Q: The target is 16S rRNA (cytosine(1402)-N(4))-methyltransferase.

Target sequence: MKSFTKEALSTLKKSGTVTPSSKYLIRKITEDLSIEKNQVIIEFGPGNGCITENILHKMHGSTRLISFELNQTFLSYCKNKFQQYPNFSIHNQSAVYFDQVLKELSVPKVDYIISSLPLSIISKTELNILFNKIPNYLKNEGAFIQYQYSLGKYNFLKKVFNSVEIGFTFRNIPPAFIYKCS

Starting minibinder: MDPKERADLEEALASLRRMVAIKEATGMTDLADFVKDAFGTDDEVNLDGFTHTLEEFIAQAEESIAILEELLAQ

Predicted complex (target, then binder):
């Protein structure tokens, strides 16, 4: 990974974007994805693009990945790193407004939403706005996938989605929970 | 409950219980040192997005244990 300046690291922490630290976490997040032609995938908070890269390697040419990143350093990094993928786009928009971008792209529903957002530090107002929208934009067989370092949001997610399955990997520092919501 | 999900919950419960037990046995106070010791690594610990003290980190683990115990009892 390219080193970040001290200022860039501080900005990353303030933005609330968390980058996965292990290949095992990335595998656990992506292992149940059935990525197929003509699907649309949303990513919230790609950070340095570790999960992004894994998804892109599994995509077909007709699969689309639409990412949302507020941090300018991560945005520029991912744009440059993934410029060879015409079916990838990254938008400097809050995840809260993902629906406005989907409308502009004429995408009424998506197959997967993959989130690296630190749900514990997002404001209650933004959290409620975002999660009031997410279920309406998932296809019937689609899923919202989120990792966290605790189960503190389990009951919140159970109120939003019909089903919340919990995965876990010890092979991350710290160990991580993976929520699969549908 | 799906067998894969049950296996993951059981692994999580065992892992978190071990972590709490290590904290109790060692009396460690520094979060970064604790995470390195508990997970057996010399590698730099990624705590991005954490502003937690070790006490808060253990409290989150204990909350997660309680939720896991409830889920596995069903």
């Amino acid at each position: 990974m390219k080193s970040f300046t001290k200022e860039a690291l501080s900005t990353l922490k303030k933005s609330g974007t968390v980058t996965p630290s292990s290949k095992y976490l990335i595998r656990k997040i992506t292992e149940d994805l059935s990525i197929e032609k003509n699907q649309v995938i949303i990513e919230f908070g790609p950070g340095n693009g570790c999960i992004t890269e894994n998804i892109l390697h599994k995509m077909h040419g007709s699969t689309r990945l639409i990412s949302f990143e507020l941090n300018q350093t991560f945005l520029s990094y991912c744009k440059n790193k993934f410029q060879q993928y015409p079916n990838f786009s990254i938008h400097n928009q809050s995840a809260v407004y993902f629906d406005q971008v989907l409308k502009e792209l004429s995408v009424p529903k998506v197959d997967y939403i993959i989130s690296s957002l630190p749900l514990s530090i997002i404001s209650k107002t933004e959290l409620n706005i975002l999660f009031n929208k997410i279920p309406n934009y998932l296809k019937n067989e689609g899923a919202f996938i989120q990792y966290q370092y605790s189960l503190g949001k389990y009951n919140f997610l159970k109120k939003v989605f019909n089903s919340v399955e919990i995965g876990f990997t010890f092979r991350n520092i710290p160990p991580a929970f993976i929520y699969k919501c549908s | 409950m799906d067998p894969k999900e049950r296996a993951d919950l059981e692994e999580a419960l065992a892992s978190l219980r071990r972590m709490v037990a290590i904290k109790e046995a060692t009396g460690m106070t520094d979060l970064a040192d604790f995470v390195k010791d508990a997970f057996g690594t010399d590698d730099e610990v990624n705590l991005d997005g954490f502003t937690h003290t070790l006490e808060e980190f253990i409290a989150q683990a204990e909350e997660s244990i309680a939720i896991l115990e409830e889920l596995l009892a069903q």

A: All the structures and binding effects discussed here are computed predictions, not measurements.

Q: Binder A12 rests against target F168 and F177, while binder D48 grazes target K13. Is a variant with A12G and D48Y a stronger binder, a weaker one, or no different?

A: Weaker, by prediction, so the parent stays. The binder docks differently: G12 only brushes target Y149 and P174, and Y48 lies along the target's E165–G167 strand. Losing alanine's methyl may loosen the original fit, or tyrosine may favor another.

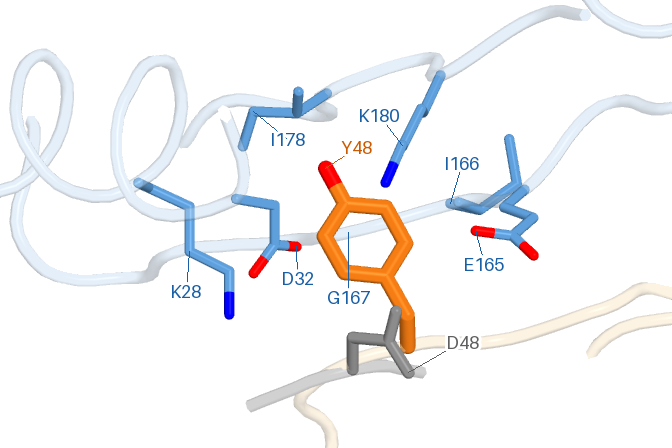
D48Y, with the old side chain gray, the new one orange, and target residues including E165, I166 and K180 blue. Dashes in these pictures mark polar contacts in a single prediction; some don't hold up in repeat predictions, and the text doesn't count them.

Q: Binder F39 touches target P175, and binder L68 meets target L151 and F177. Do F39Y and L68A leave binding increased, decreased or unchanged?

A: Increased, in the model, and this variant becomes the parent. Y39 reaches target I173 as well as P175, A68 only skims target L151, and binder E5 gains packing against target I166. Broader loop contact or less crowding could explain the gain; neither swap is isolated.

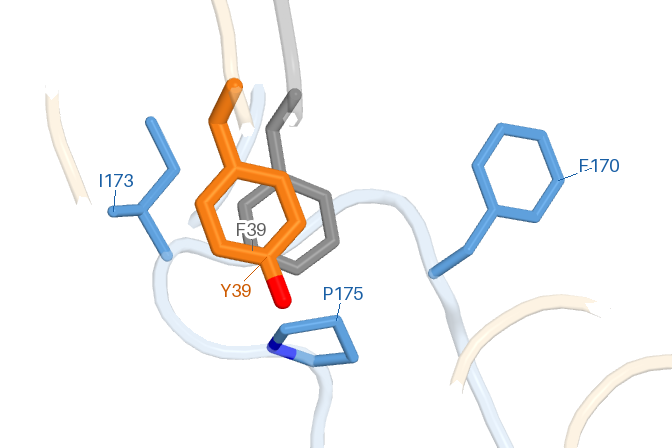
F39Y with target F170, I173 and P175.

Q: In binder helix 3, F50 sits against target Y149 and F57 against target P174. Would F50R and F57R make the binder better?

A: Probably not; predicted binding is worse, and the parent stays. R50 meets target I121, and R57 target Y149 and P174. The binder shifts, and its E5 loses hold of target E165 and I166. Charged side chains likely suit these largely nonpolar surfaces less well than rings.

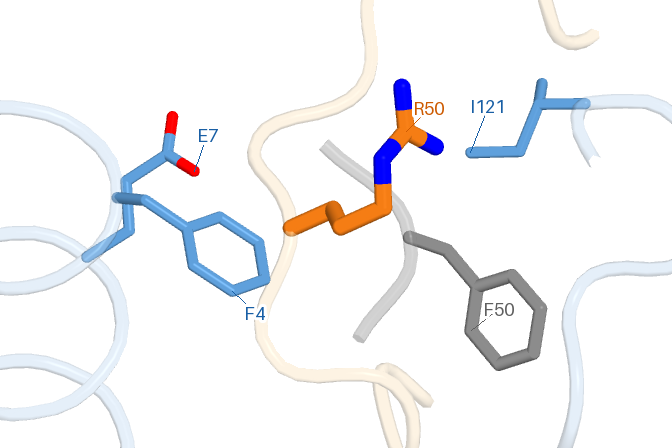
F50R with target F4, E7 and I121.

Q: Binder E11 lies against target F168 and F170, while binder N46 has no lasting contact. Is binding better after E11M and N46R, or not?

A: Not. It's predicted to be worse, so neither is kept. M11 retains both aromatic partners, and R46 adds packing and a backbone hydrogen bond with target Y149. The contacts don't explain the decline.

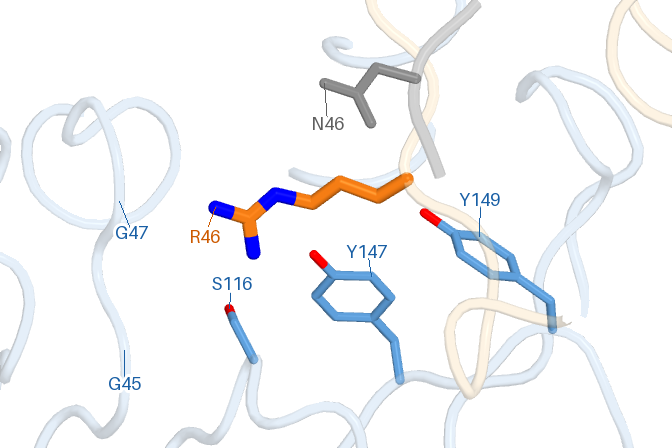
N46R with target S116, Y147 and Y149.

Q: In binder helix 1, K4 forms a salt bridge with target E31, close to target K28 and K180; R18 has no regular partner. Where do K4L and R18K fall: stronger, weaker or no change?

A: Far weaker, as modelled, and both are dropped. Neither new residue holds the target, the binder shifts, and its I67 leaves target Y154. The lost salt bridge is the likeliest cause, despite the like charges nearby.

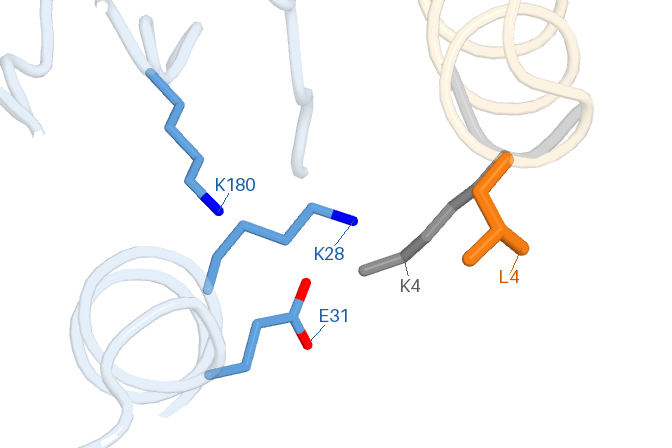
K4L with target K28, E31 and K180.

Q: Binder E11 touches target F168 and F170, and binder I67 touches target L151 and Y154. How would you classify binding after E11I and I67F?

A: Sharply decreased, by prediction; the parent stays. No reliable bound arrangement emerges, so there are no contacts to show which swap is responsible.

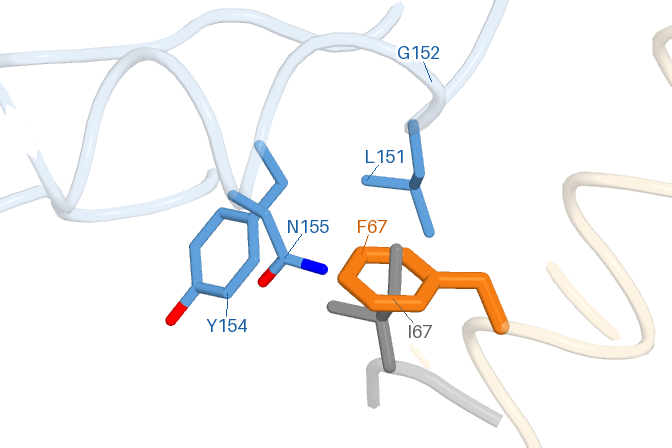
I67F with target L151, Y154 and N155.

Q: Binder S64 nestles against target L151 and hydrogen-bonds to its backbone, while binder D48 has no stable contact. Would D48Y and S64F improve the binder?

A: Probably not; it looks far worse in the model, and neither carries forward. The binder sits differently, with Y48 on target E165 and F64 on target T5, P174 and P175. Phenylalanine cannot replace serine's side-chain hydrogen bond and may be too bulky. However, both variants containing D48Y dock differently, so that swap may contribute.

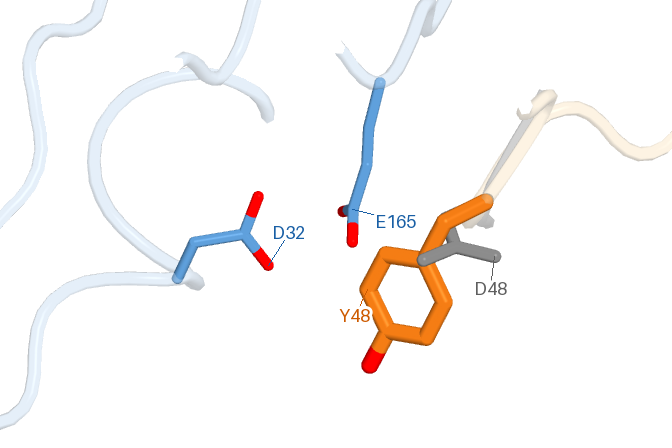
D48Y with target D32 and E165.

Q: Binder D2, in a loop, has no consistent partner, and binder S15 touches target F168. Is binding better after D2S and S15T?

A: Better, yes, by prediction, making this the parent. S2 remains free and T15 stays on target F168. As the binder shifts, its M19 gains target P175 and its L47 loses target P174. Threonine's extra methyl may fit the aromatic surface better, though removing the charge at position 2 could also matter.

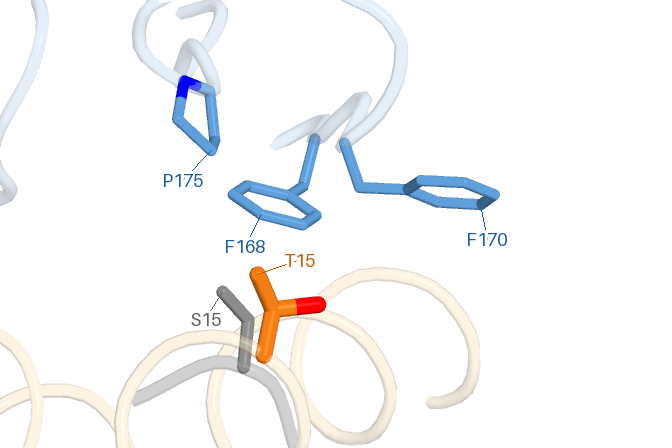
S15T with target F168, F170 and P175.

Q: Binder V45 grazes target V18, and binder F50 now rests on target I173. Sort V45I with F50Y: stronger, weaker or no change?

A: Essentially no predicted change, so the parent stays. Both new residues touch target I173, and Y50 also reaches target T19. The binder shifts and picks up other contacts too, without apparent benefit.

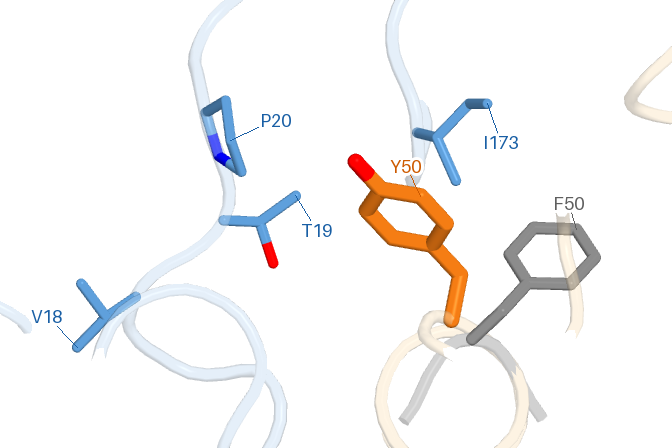
F50Y with target V18, T19, P20 and I173.

Q: Binder A12 sits against target F168 and F177, and binder Y39 now meets target F170. Is binding increased, decreased or unchanged with A12M and Y39W?

A: Greatly decreased, in the prediction, and both are dropped. The binder finds no dependable placement. Methionine may overfill the space beside the two target rings, but the larger tryptophan could also interfere.

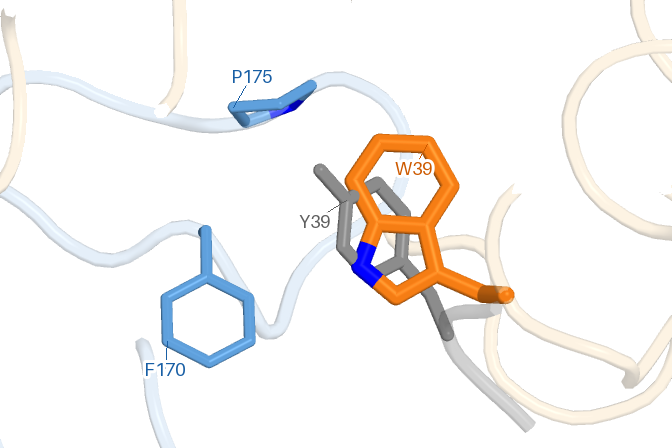
Y39W, overlaid on the parent's pose, with target F170 and P175.

Q: Binder F50 contacts target I173, and binder H52 brushes target E7. Would F50Y with H52G make the binder better?

A: Probably not; modelled binding looks about the same, and the parent stays. The binder shifts, Y50 meets target Y149, and G52 has no lasting partner. The histidine's light contact seems dispensable.

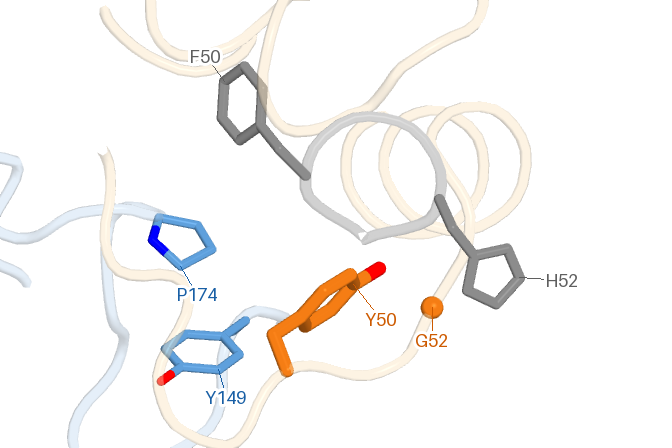
F50Y and H52G with target Y149 and P174.

Q: Binder E11 and A12 share target F168, and touch target F170 and F177 respectively. Is binding better after E11R and A12Y, or not?

A: Not. It's computed to be far worse, with no trustworthy pose, so neither is kept. Crowding at position 12 would fit the A12M result, although the charge reversal at 11 is another candidate.

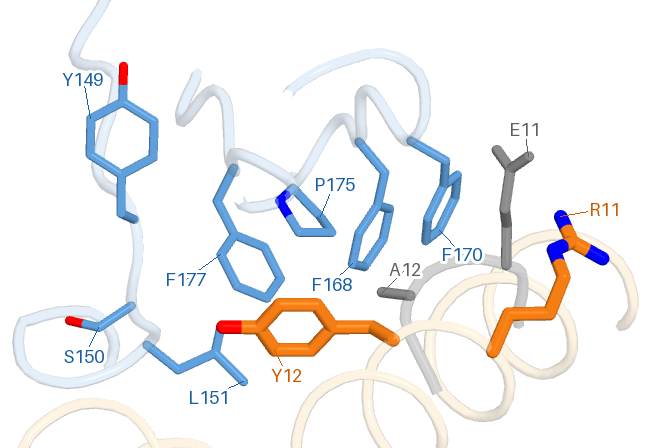
E11R and A12Y with target F168, F170 and F177.

Q: In binder helix 3, E56 has no steady partner, while I67 lies on target L151 and Y154. Which bin takes E56Q with I67F: stronger, weaker or no change?

A: Weaker, by prediction; the parent stays. The binder shifts, and F67 keeps target L151 but trades Y154 for N155. Q56 remains free, so the likelier cause is a ring fitting this patch less well than isoleucine.

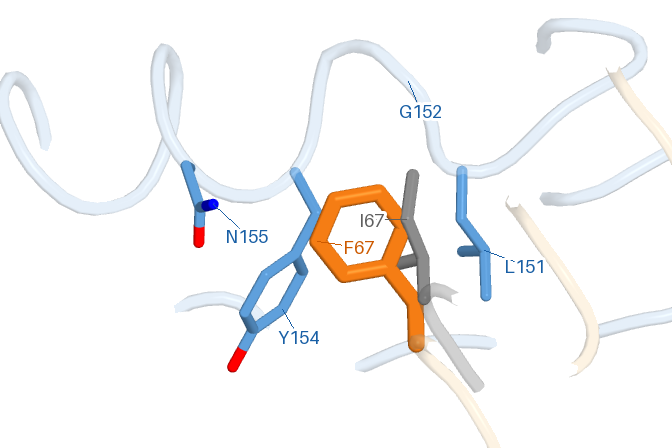
I67F with target L151, G152, Y154 and N155.

Q: Binder loop residue E44 skims target T17, and binder F50 touches target I173. How would you classify the effect of E44S with F50Y?

A: Predicted binding is roughly unchanged, and neither is adopted. In a shifted pose, S44 makes no regular contact and Y50 meets target T19 and I173. The added hydroxyl again seems tolerated without helping.

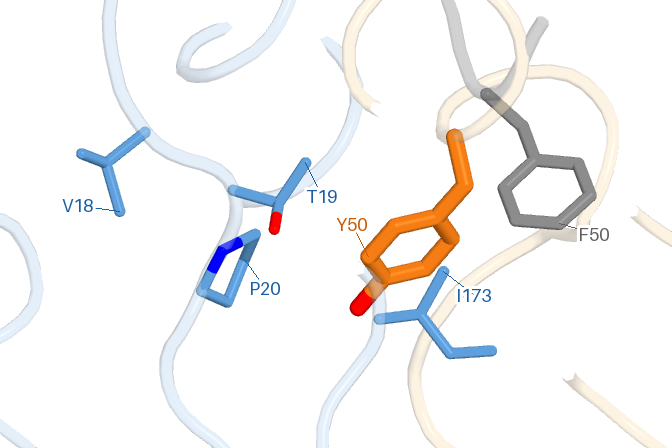
F50Y with target T19, P20 and I173.

Q: Binder N46 now lightly touches target S15 and V18, and binder E56 has no stable contact. Would N46H and E56Q improve things?

A: Probably not; computed binding looks about the same, so the parent stays. The binder shifts, and neither new residue engages the target steadily. E56Q appears harmless here, which points to I67F in their earlier pairing.

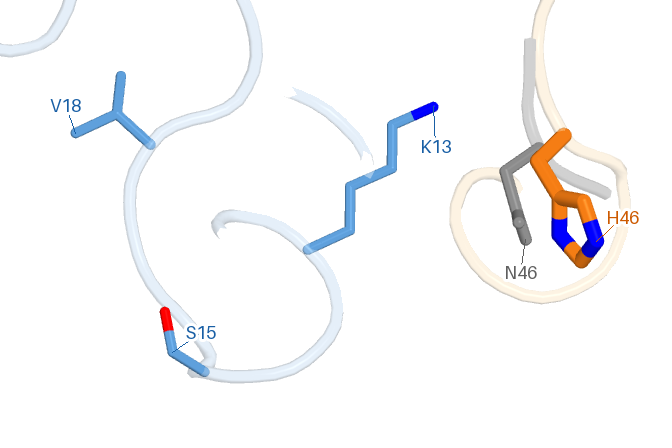
N46H with target K13, S15 and V18.

Q: Which variant is best overall?

A: The one carrying D2S, S15T, F39Y and L68A. Its interface is confidently modelled, and it is predicted to bind far better than the start.

Its sequence: MSPKERADLEEALATLRRMVAIKEATGMTDLADFVKDAYGTDDEVNLDGFTHTLEEFIAQAEESIAIAEELLAQ

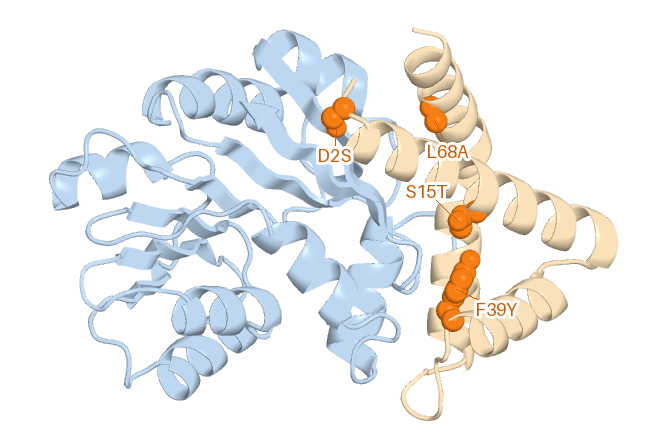
The whole final complex, with the target pale blue, the binder pale orange and side chains that differ from the start as orange spheres.

Q: What does this target want from a binder?

A: The predictions favor a first helix pairing charges with close packing. Binder K4 forms salt bridges with target E31 and D32, and binder D8 with target K28, while binder E5 and D8 hydrogen-bond to the target strand's backbone. Binder E11, a small A12 and T15 cover the aromatic patch of target F168, F170 and F177.

Against the target's F170–P175 loop, they favor binder rings: tyrosine at 39, phenylalanine or tyrosine at 50, and phenylalanine at 57. Around target L151, they favor a small hydrogen-bonding serine at binder position 64 and isoleucine at 67, with alanine sufficient at 68.

They disfavor losing binder K4, replacing E11, glycine or bulk at 12, tyrosine at 48, arginines at 50 and 57, and phenylalanine at 64 or 67. Because the swaps come in pairs, each single-position preference remains an inference.